The target, a resolvase/invertase-type recombinase catalytic domain-containing protein from Nocardia, possibly one domain of it: MIYGYARAAHPWDLTVEVVSLRRSGCDHVFHDAYTEDDPREDWAQLIERVQPGDTIRFVEFDRVARDTDEAVFILDGLTELGVQTEFLVHRH

The starting binder, a nanobody of 115 residues: QVQLQESGGGLVQAGGSLRLSCAVSGISVSKSNMYWYRQAPGKQRELVAIIFFDDFTRYADSAKGRFTISRDNTKNTVYLQMDNLKPEDTAVYYCNAKSLSGRYWGQGTQVTVSS

Predicted complex (target, then binder):
């Protein structure tokens, strides 16, 4: 399974990310909006659903987390689950 | 120095429950991913549960619906509630933390489930 995950503050931007991930070949795209009260319900479902050998695809690295240190923790946890991560846009 | 100390293991009959604790010093559990692993005799260590730094959780298939990982940031302690225990759950259980300073292991606590 290749899952996409999108997160954006504005609904229009979120729609653009979801479309980009679907066009890239994701089997299913999860998404959350940035709000003060958003518990990231889709992320919780995605984390529970992934299996070893699955891939999570993001548009770019900063969609994992805004803080680089926090992104390292998330990616480490996914690696321990046997889950691969991919990015549509490579930043360097 | 960073120390992880597991406790709460023991002998229990099948169908019973145990609560494991991992007391942490030297790092903050609120700024770490926290993991429970287990290793049965003659088997490879396997991941049981994760609680990410931001409180999202994930369980191995063998633990889903029976085990619950949690943490208490004020006590700097991580827990594994284990319900409906089976003989297959017999293992040494290890706490593990991933923080910015590195990865740290406890020494383990034995869990034995009798049939």
């Amino acid at each position: 399974m290749i899952y996409g995950y999108a997160r954006a503050a504005h609904p229009w931007d979120l729609t653009v990310e979801v479309v980009s991930l679907r066009r890239s070949g994701c089997d299913h795209v999860f998404h959350d909006a940035y709000t003060e009260d958003d518990p990231r319900e889709d992320w919780a479902q995605l984390i529970e659903r992934v299996q070893p050998g699955d891939t999570i695809r993001f548009v770019e690295f900063d969609r994992v987390a805004r803080d680089t240190d926090e992104a390292v923790f998330i990616l480490d946890g996914l690696t321990e689950l046997g889950v691969q991560t991919e990015f549509l846009v490579h930043r360097h | 120095q960073v120390q992880l100390q597991e406790s709460g293991g023991g002998l229990v009959q099948a169908g019973g429950s145990l609560r494991l604790s991992c007391a942490v010093s030297g790092i903050s559990v609120s700024k770490s991913n926290m993991y429970w692993y287990r290793q049965a005799p003659g088997k490879q260590r396997e991941l049981v549960a994760i609680i990410f730094f931001d409180d999202f959780t994930r369980y191995a298939d063998s633990a889903k619906g029976r085990f619950t990982i949690s943490r208490d940031n004020t006590k700097n302690t991580v827990y594994l509630q284990m319900d409906n225990l089976k003989p297959e759950d017999t293992a040494v259980y290890y706490c593990n933390a991933k923080s910015l300073s590195g990865r740290y292991w406890g020494q383990g606590t034995q869990v034995t489930v009798s049939s």

The site is mostly helical. One stretch of the target, Asp69 to Leu81, mixes hydrophobic side chains such as Phe73 and Ile74 with the acidic Glu70, Asp76 and Glu80. Another, Pro39 to Gln51, contributes Arg40, Trp43, Ile47 and Glu48. The nanobody meets them with all three CDR loops and some framework residues. Numbering is sequential along each chain and follows no antibody scheme.

All structures and effects described here come from a prediction model, and real binding may differ. Each round makes one or more swaps in the binder and is compared with the reference, the best design up to that point.

## Round 1: position 58

With Arg58Lys, in CDR2, predicted affinity rises. The arginine lies against the target's Ile47, Glu48 and Leu81 and hydrogen-bonds to the backbone of Val50. Lysine keeps that bond, still touches Ile47 and Leu81, and adds backbone bonds to Ile47 and Glu48. Its compact charged tip probably suits the carbonyls exposed where this helix ends. The binder's Lys64 also gains a salt bridge with target Glu48. This design becomes the reference.

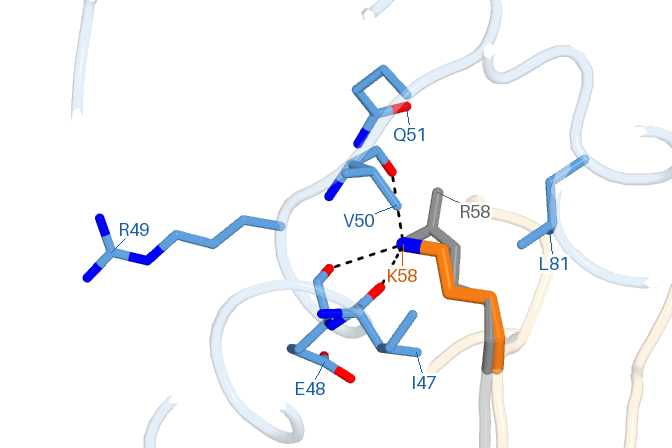
Arg58Lys near target Ile47, Glu48, Val50 and Leu81, with the old side chain gray, the new one orange and target residues blue. Only one of the repeated predictions is pictured each time, with dashes for its possible hydrogen bonds; the text follows the consensus of the predictions, so the two can differ.

## Round 2: positions 57 and 103

Thr57Asn + Arg103Glu is expected to hurt badly, and the model cannot place the binder with confidence. Thr57 only grazes target Ile47, whereas Arg103, in CDR3, forms salt bridges with target Asp76 and Glu80 in the reference. Putting a negative charge beside those acids is the likelier problem, although the swaps are not tested separately.

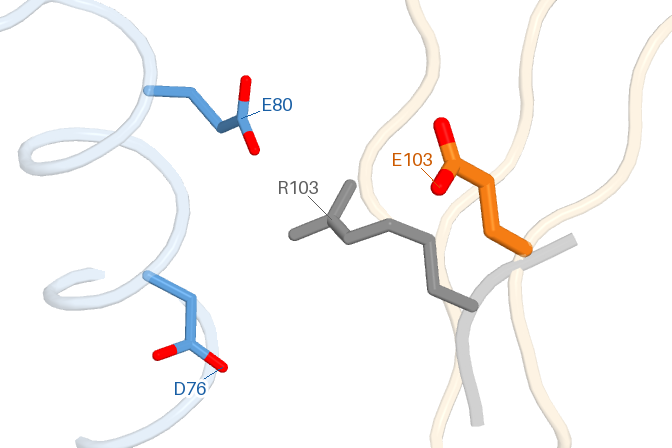
Arg103Glu beside target Asp76 and Glu80.

## Round 3: positions 56 and 103

Predicted affinity falls sharply with Phe56Asp + Arg103Ser, leaving no reliable model of the complex. Phe56, in CDR2, rests against the target's Arg40, Trp43 and Ala44, a largely nonpolar contact that aspartate is poorly suited to replace. Serine at 103 is short and uncharged, so it cannot supply arginine's salt bridges. Either loss could be responsible.

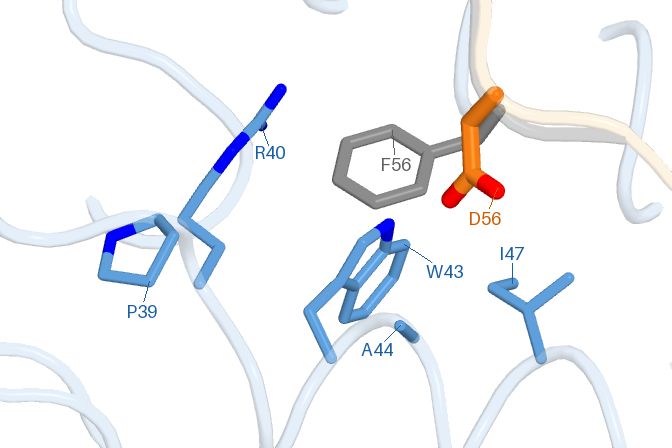
Phe56Asp, laid onto the earlier design's pose, near target Arg40, Trp43 and Ala44.

## Round 4: positions 53 and 56

For Phe53Pro + Phe56Ile, predicted binding is reduced. Phe53, in CDR2, covers the target's Glu70, Phe73 and Ile74, while proline reaches only Phe73. Ile56 keeps target Trp43 and Ala44 but trades Arg40 for Ile47.

The changes spread through the binder. Tyr35 moves its hydrogen bond from target Asp76 to Glu80 and leaves Gly77, and Tyr37 loses its bond to Glu80. Asp54 gains a bond to target Trp43 but comes close to the like-charged Glu70. This round alone cannot apportion the loss between the swaps.

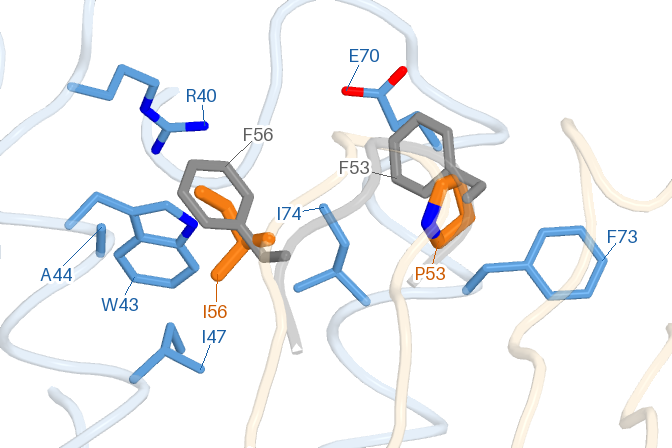
Phe53Pro + Phe56Ile among target Arg40, Trp43, Ile47, Glu70, Phe73 and Ile74.

## Round 5: position 54

Asp54Ser lowers predicted affinity. The aspartate, in CDR2, forms a salt bridge with target Arg40. Serine loses it and merely brushes target Glu70, and the binder's neighboring Phe53 slips off Ile74. The charge pair may therefore help position the loop as well as attract the target.

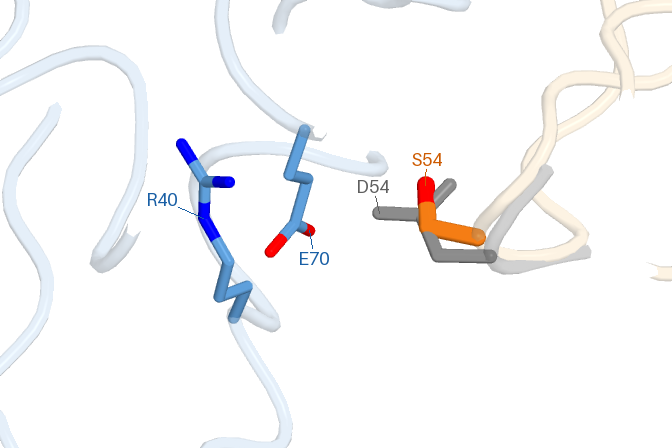
Asp54Ser with target Arg40 and Glu70.

## Round 6: position 100

Predicted affinity is lower with Leu100Lys, in CDR3. Leucine touches the target's Asp69 and Phe73. Lysine stays against Asp69 and forms a salt bridge with it, but gives up Phe73. A charge pair must compete with water, and this one apparently does not repay the lost hydrophobic contact.

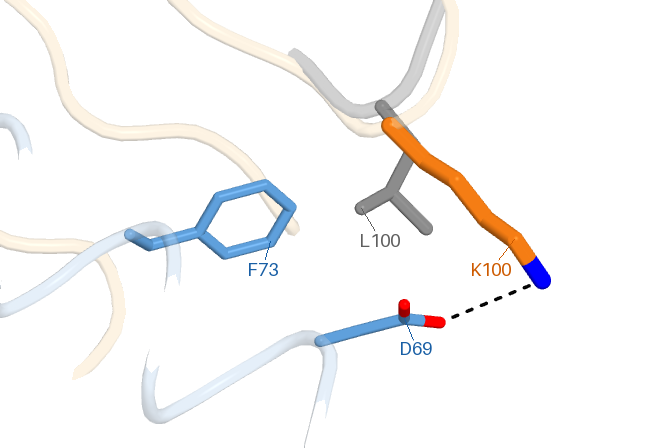
Leu100Lys beside target Asp69 and Phe73.

## Round 7: positions 58 and 100

Lys58Leu + Leu100His brings a large drop in predicted affinity, and the binder's placement becomes uncertain. Leucine's side chain cannot make the hydrogen bonds that Lys58 offers to the target backbone at Ile47, Glu48 and Val50. Histidine puts a more polar group where Leu100 meets target Phe73. Both changes plausibly contribute.

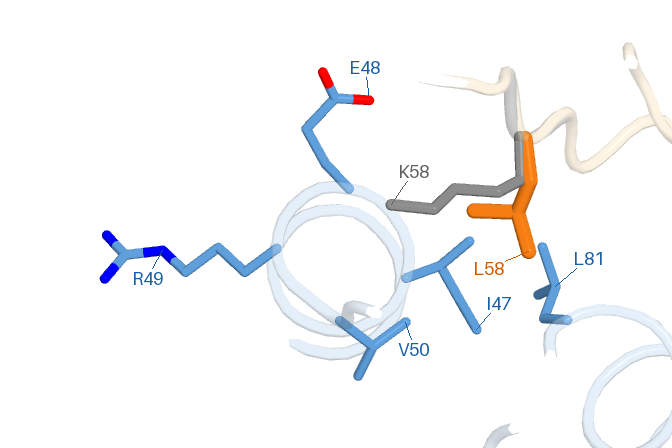
Lys58Leu, laid onto the earlier design's pose, near target Ile47, Glu48, Val50 and Leu81.

## Round 8: positions 32 and 53

With Ser32Arg + Phe53Ser, predicted binding is greatly reduced and no trustworthy arrangement emerges. Ser32, in CDR1, makes only slight contact with target Phe73, and a long arginine might crowd that spot. Serine at 53 removes the ring that covers target Glu70, Phe73 and Ile74. The two effects cannot be separated here.

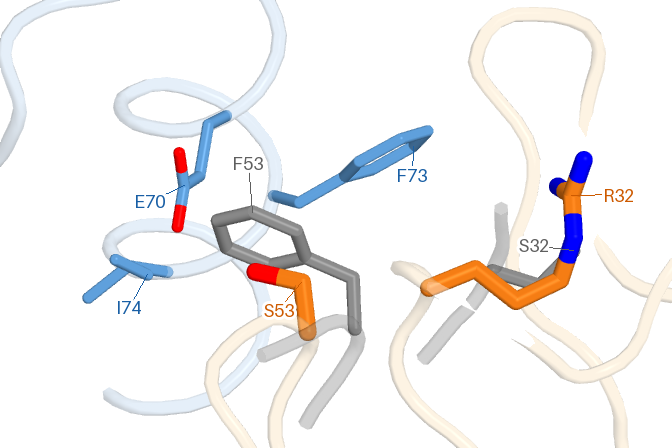
Ser32Arg + Phe53Ser near target Glu70, Phe73 and Ile74.

## Round 9: positions 57 and 98

Thr57Ile + Lys98Phe improves predicted binding. Ile57 skims target Ile47 just as threonine does. The visible change is in CDR3, where Lys98 lies against target Asp76 without a salt bridge, and phenylalanine keeps that contact while extending to Val72 and Phe73. The added hydrophobic contact is the likely source of the gain, though Ile57 may contribute. Both swaps enter the reference.

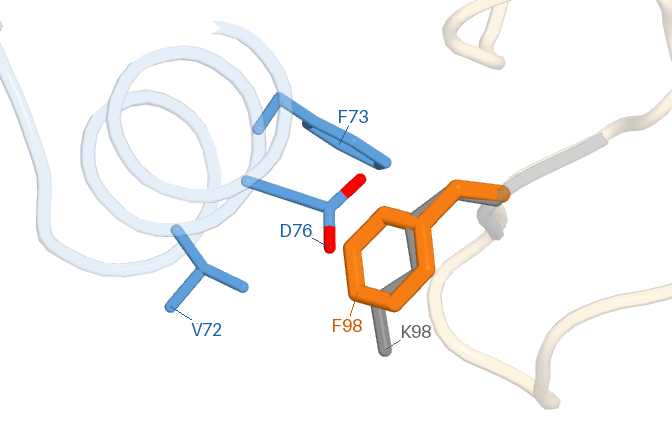
Lys98Phe against target Val72, Phe73 and Asp76.

## Round 10: position 53

Predicted affinity falls steeply with Phe53Ile, and the model no longer settles on a binding position. As a lone swap, this shows that hydrophobicity is not enough at 53. The flat phenyl ring probably spans the target's Glu70, Phe73 and Ile74 in a way a shorter, branched side chain cannot. That would also fit the losses in the rounds containing proline and serine here.

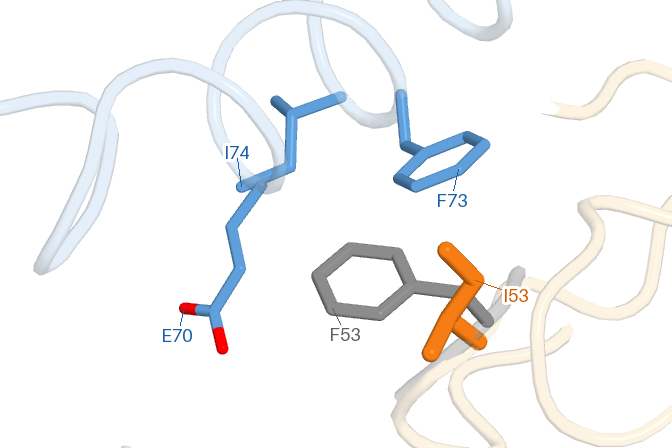
Phe53Ile, laid onto the earlier design's pose, near target Glu70, Phe73 and Ile74.

## Round 11: position 54

Asp54Thr is expected to hurt. Threonine rests against target Glu70, but the salt bridge with Arg40 disappears and the binder's Phe53 again loses Ile74. Two small neutral side chains now give the same pattern, which suggests that the negative charge is what matters.

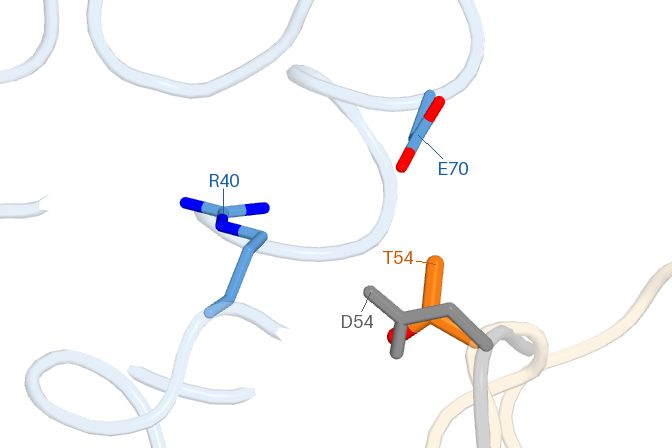
Asp54Thr with target Arg40 and Glu70.

## Round 12: positions 53 and 98

For Phe53Leu + Phe98Trp, predicted affinity is much lower, with no dependable picture of the interface. Leucine again takes away the ring over target Glu70, Phe73 and Ile74, which might be enough to explain the result. Tryptophan could be too bulky where Phe98 meets target Val72, Phe73 and Asp76, but this pairing cannot tell us.

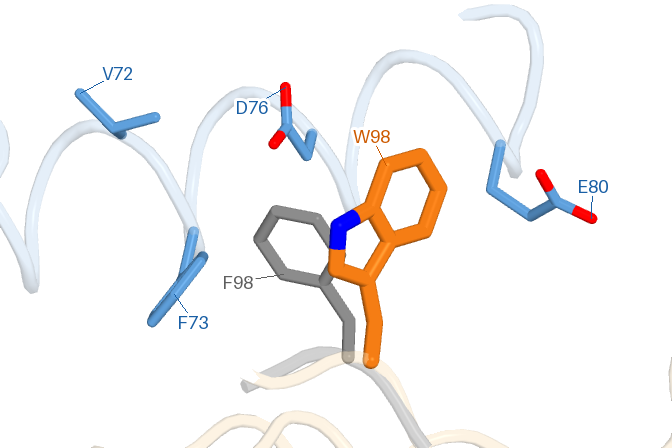
Phe98Trp near target Val72, Phe73, Asp76 and Glu80.

## Round 13: position 98

Phe98Ile reduces predicted binding. Isoleucine touches target Asp76 but loses Val72 and Phe73, leaving the same footprint as the original lysine. This supports the idea that phenylalanine is useful here because it reaches those hydrophobic residues.

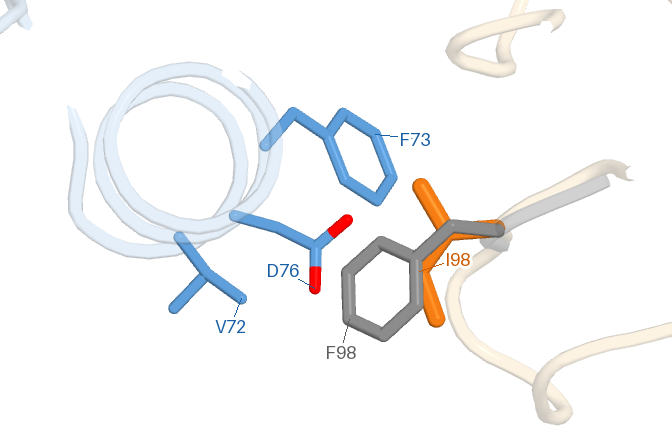
Phe98Ile beside target Val72, Phe73 and Asp76.

## Round 14: position 33

With Asn33Leu, in CDR1, predicted affinity drops heavily and the model finds no convincing way to dock the binder. Asparagine lies against target Phe73 and hydrogen-bonds to its backbone. Leucine is similar in size but has no polar group for that bond, so even beside an aromatic residue this position appears to need a hydrogen-bonding side chain.

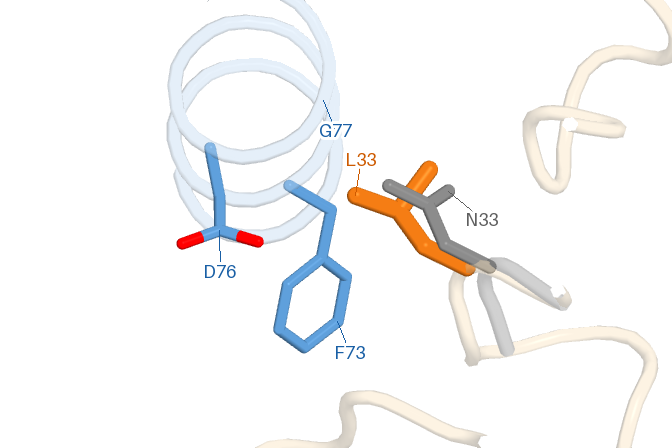
Asn33Leu near target Phe73, Asp76 and Gly77.

## Round 15: position 52

Predicted affinity is higher with Phe52Trp, in CDR2. Phenylalanine touches the target's Ile74 and Gly77. Tryptophan keeps both, reaches Ile47, Leu78 and Leu81, and hydrogen-bonds to the backbone at Phe73 and Ile74. Glycine's lack of a side chain probably leaves room for the larger ring, which links both stretches of the site and brings an NH group that phenylalanine lacks. This design becomes the reference.

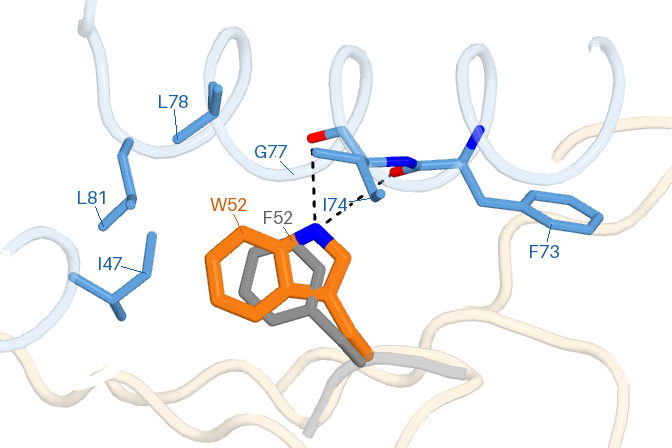
Phe52Trp among target Ile47, Phe73, Ile74, Gly77, Leu78 and Leu81.

## Round 16: position 56

Phe56Ile leaves predicted binding essentially unchanged. Isoleucine gives up the target's Arg40 and Trp43, keeps Ala44 and picks up Ile47, apparently a fair exchange. That points to Phe53Pro as the main cost in round 4, although the surrounding design has since changed. The reference keeps Phe56.

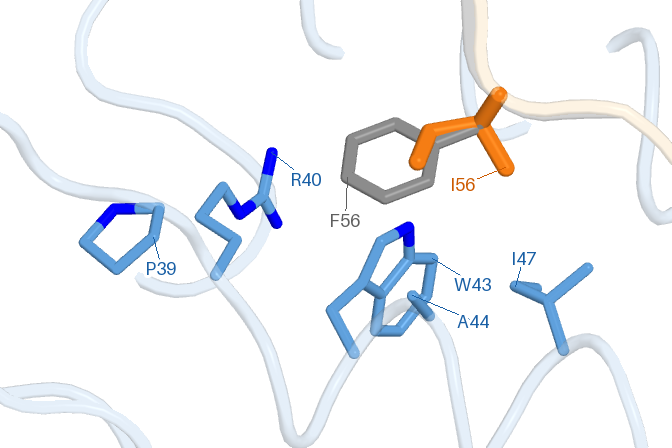
Phe56Ile near target Arg40, Trp43, Ala44 and Ile47.

## The resulting design

The best design comes from round 15 and carries Phe52Trp + Thr57Ile + Arg58Lys + Lys98Phe. Its predicted affinity is far higher than the starting binder's, with moderate confidence in the modelled interface.

Its sequence: QVQLQESGGGLVQAGGSLRLSCAVSGISVSKSNMYWYRQAPGKQRELVAIIWFDDFIKYADSAKGRFTISRDNTKNTVYLQMDNLKPEDTAVYYCNAFSLSGRYWGQGTQVTVSS

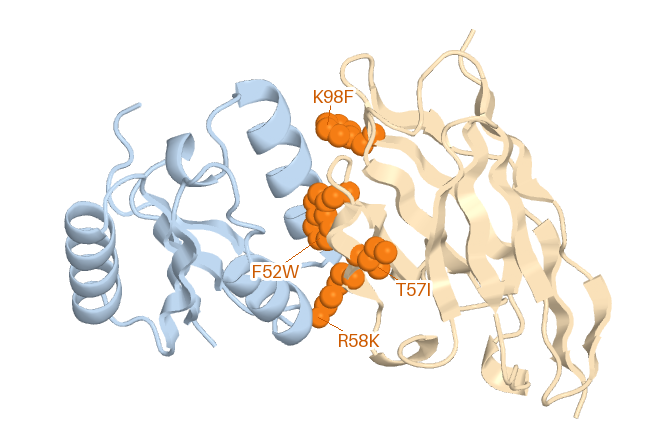
The whole final complex, with the target pale blue, the binder pale orange and side chains that differ from the start as orange spheres.

## What this target wants

The predictions favor aromatic coverage of the target helix from Glu70 to Leu81. On the binder, that means tryptophan at 52 over target Gly77, and phenylalanines at 53 and 98 with leucine at 100 around target Phe73. Binder position 56 accepts either phenylalanine or isoleucine.

They also favor well-placed polar groups: Asn33 and Lys58 for the target's backbone, and Asp54 for its Arg40. The binder's Tyr35, Tyr37 and Arg103 engage target Asp76 and Glu80, and its Lys64 pairs with Glu48, though none of these is tested alone.

The models argue against losing the ring at binder position 53 or 98, making 33 hydrophobic, neutralizing 54, or trading hydrophobic contact for a salt bridge at 100. On weaker evidence, from paired swaps, they also discourage an acid at 56 and removing the positive charge at 58 or 103.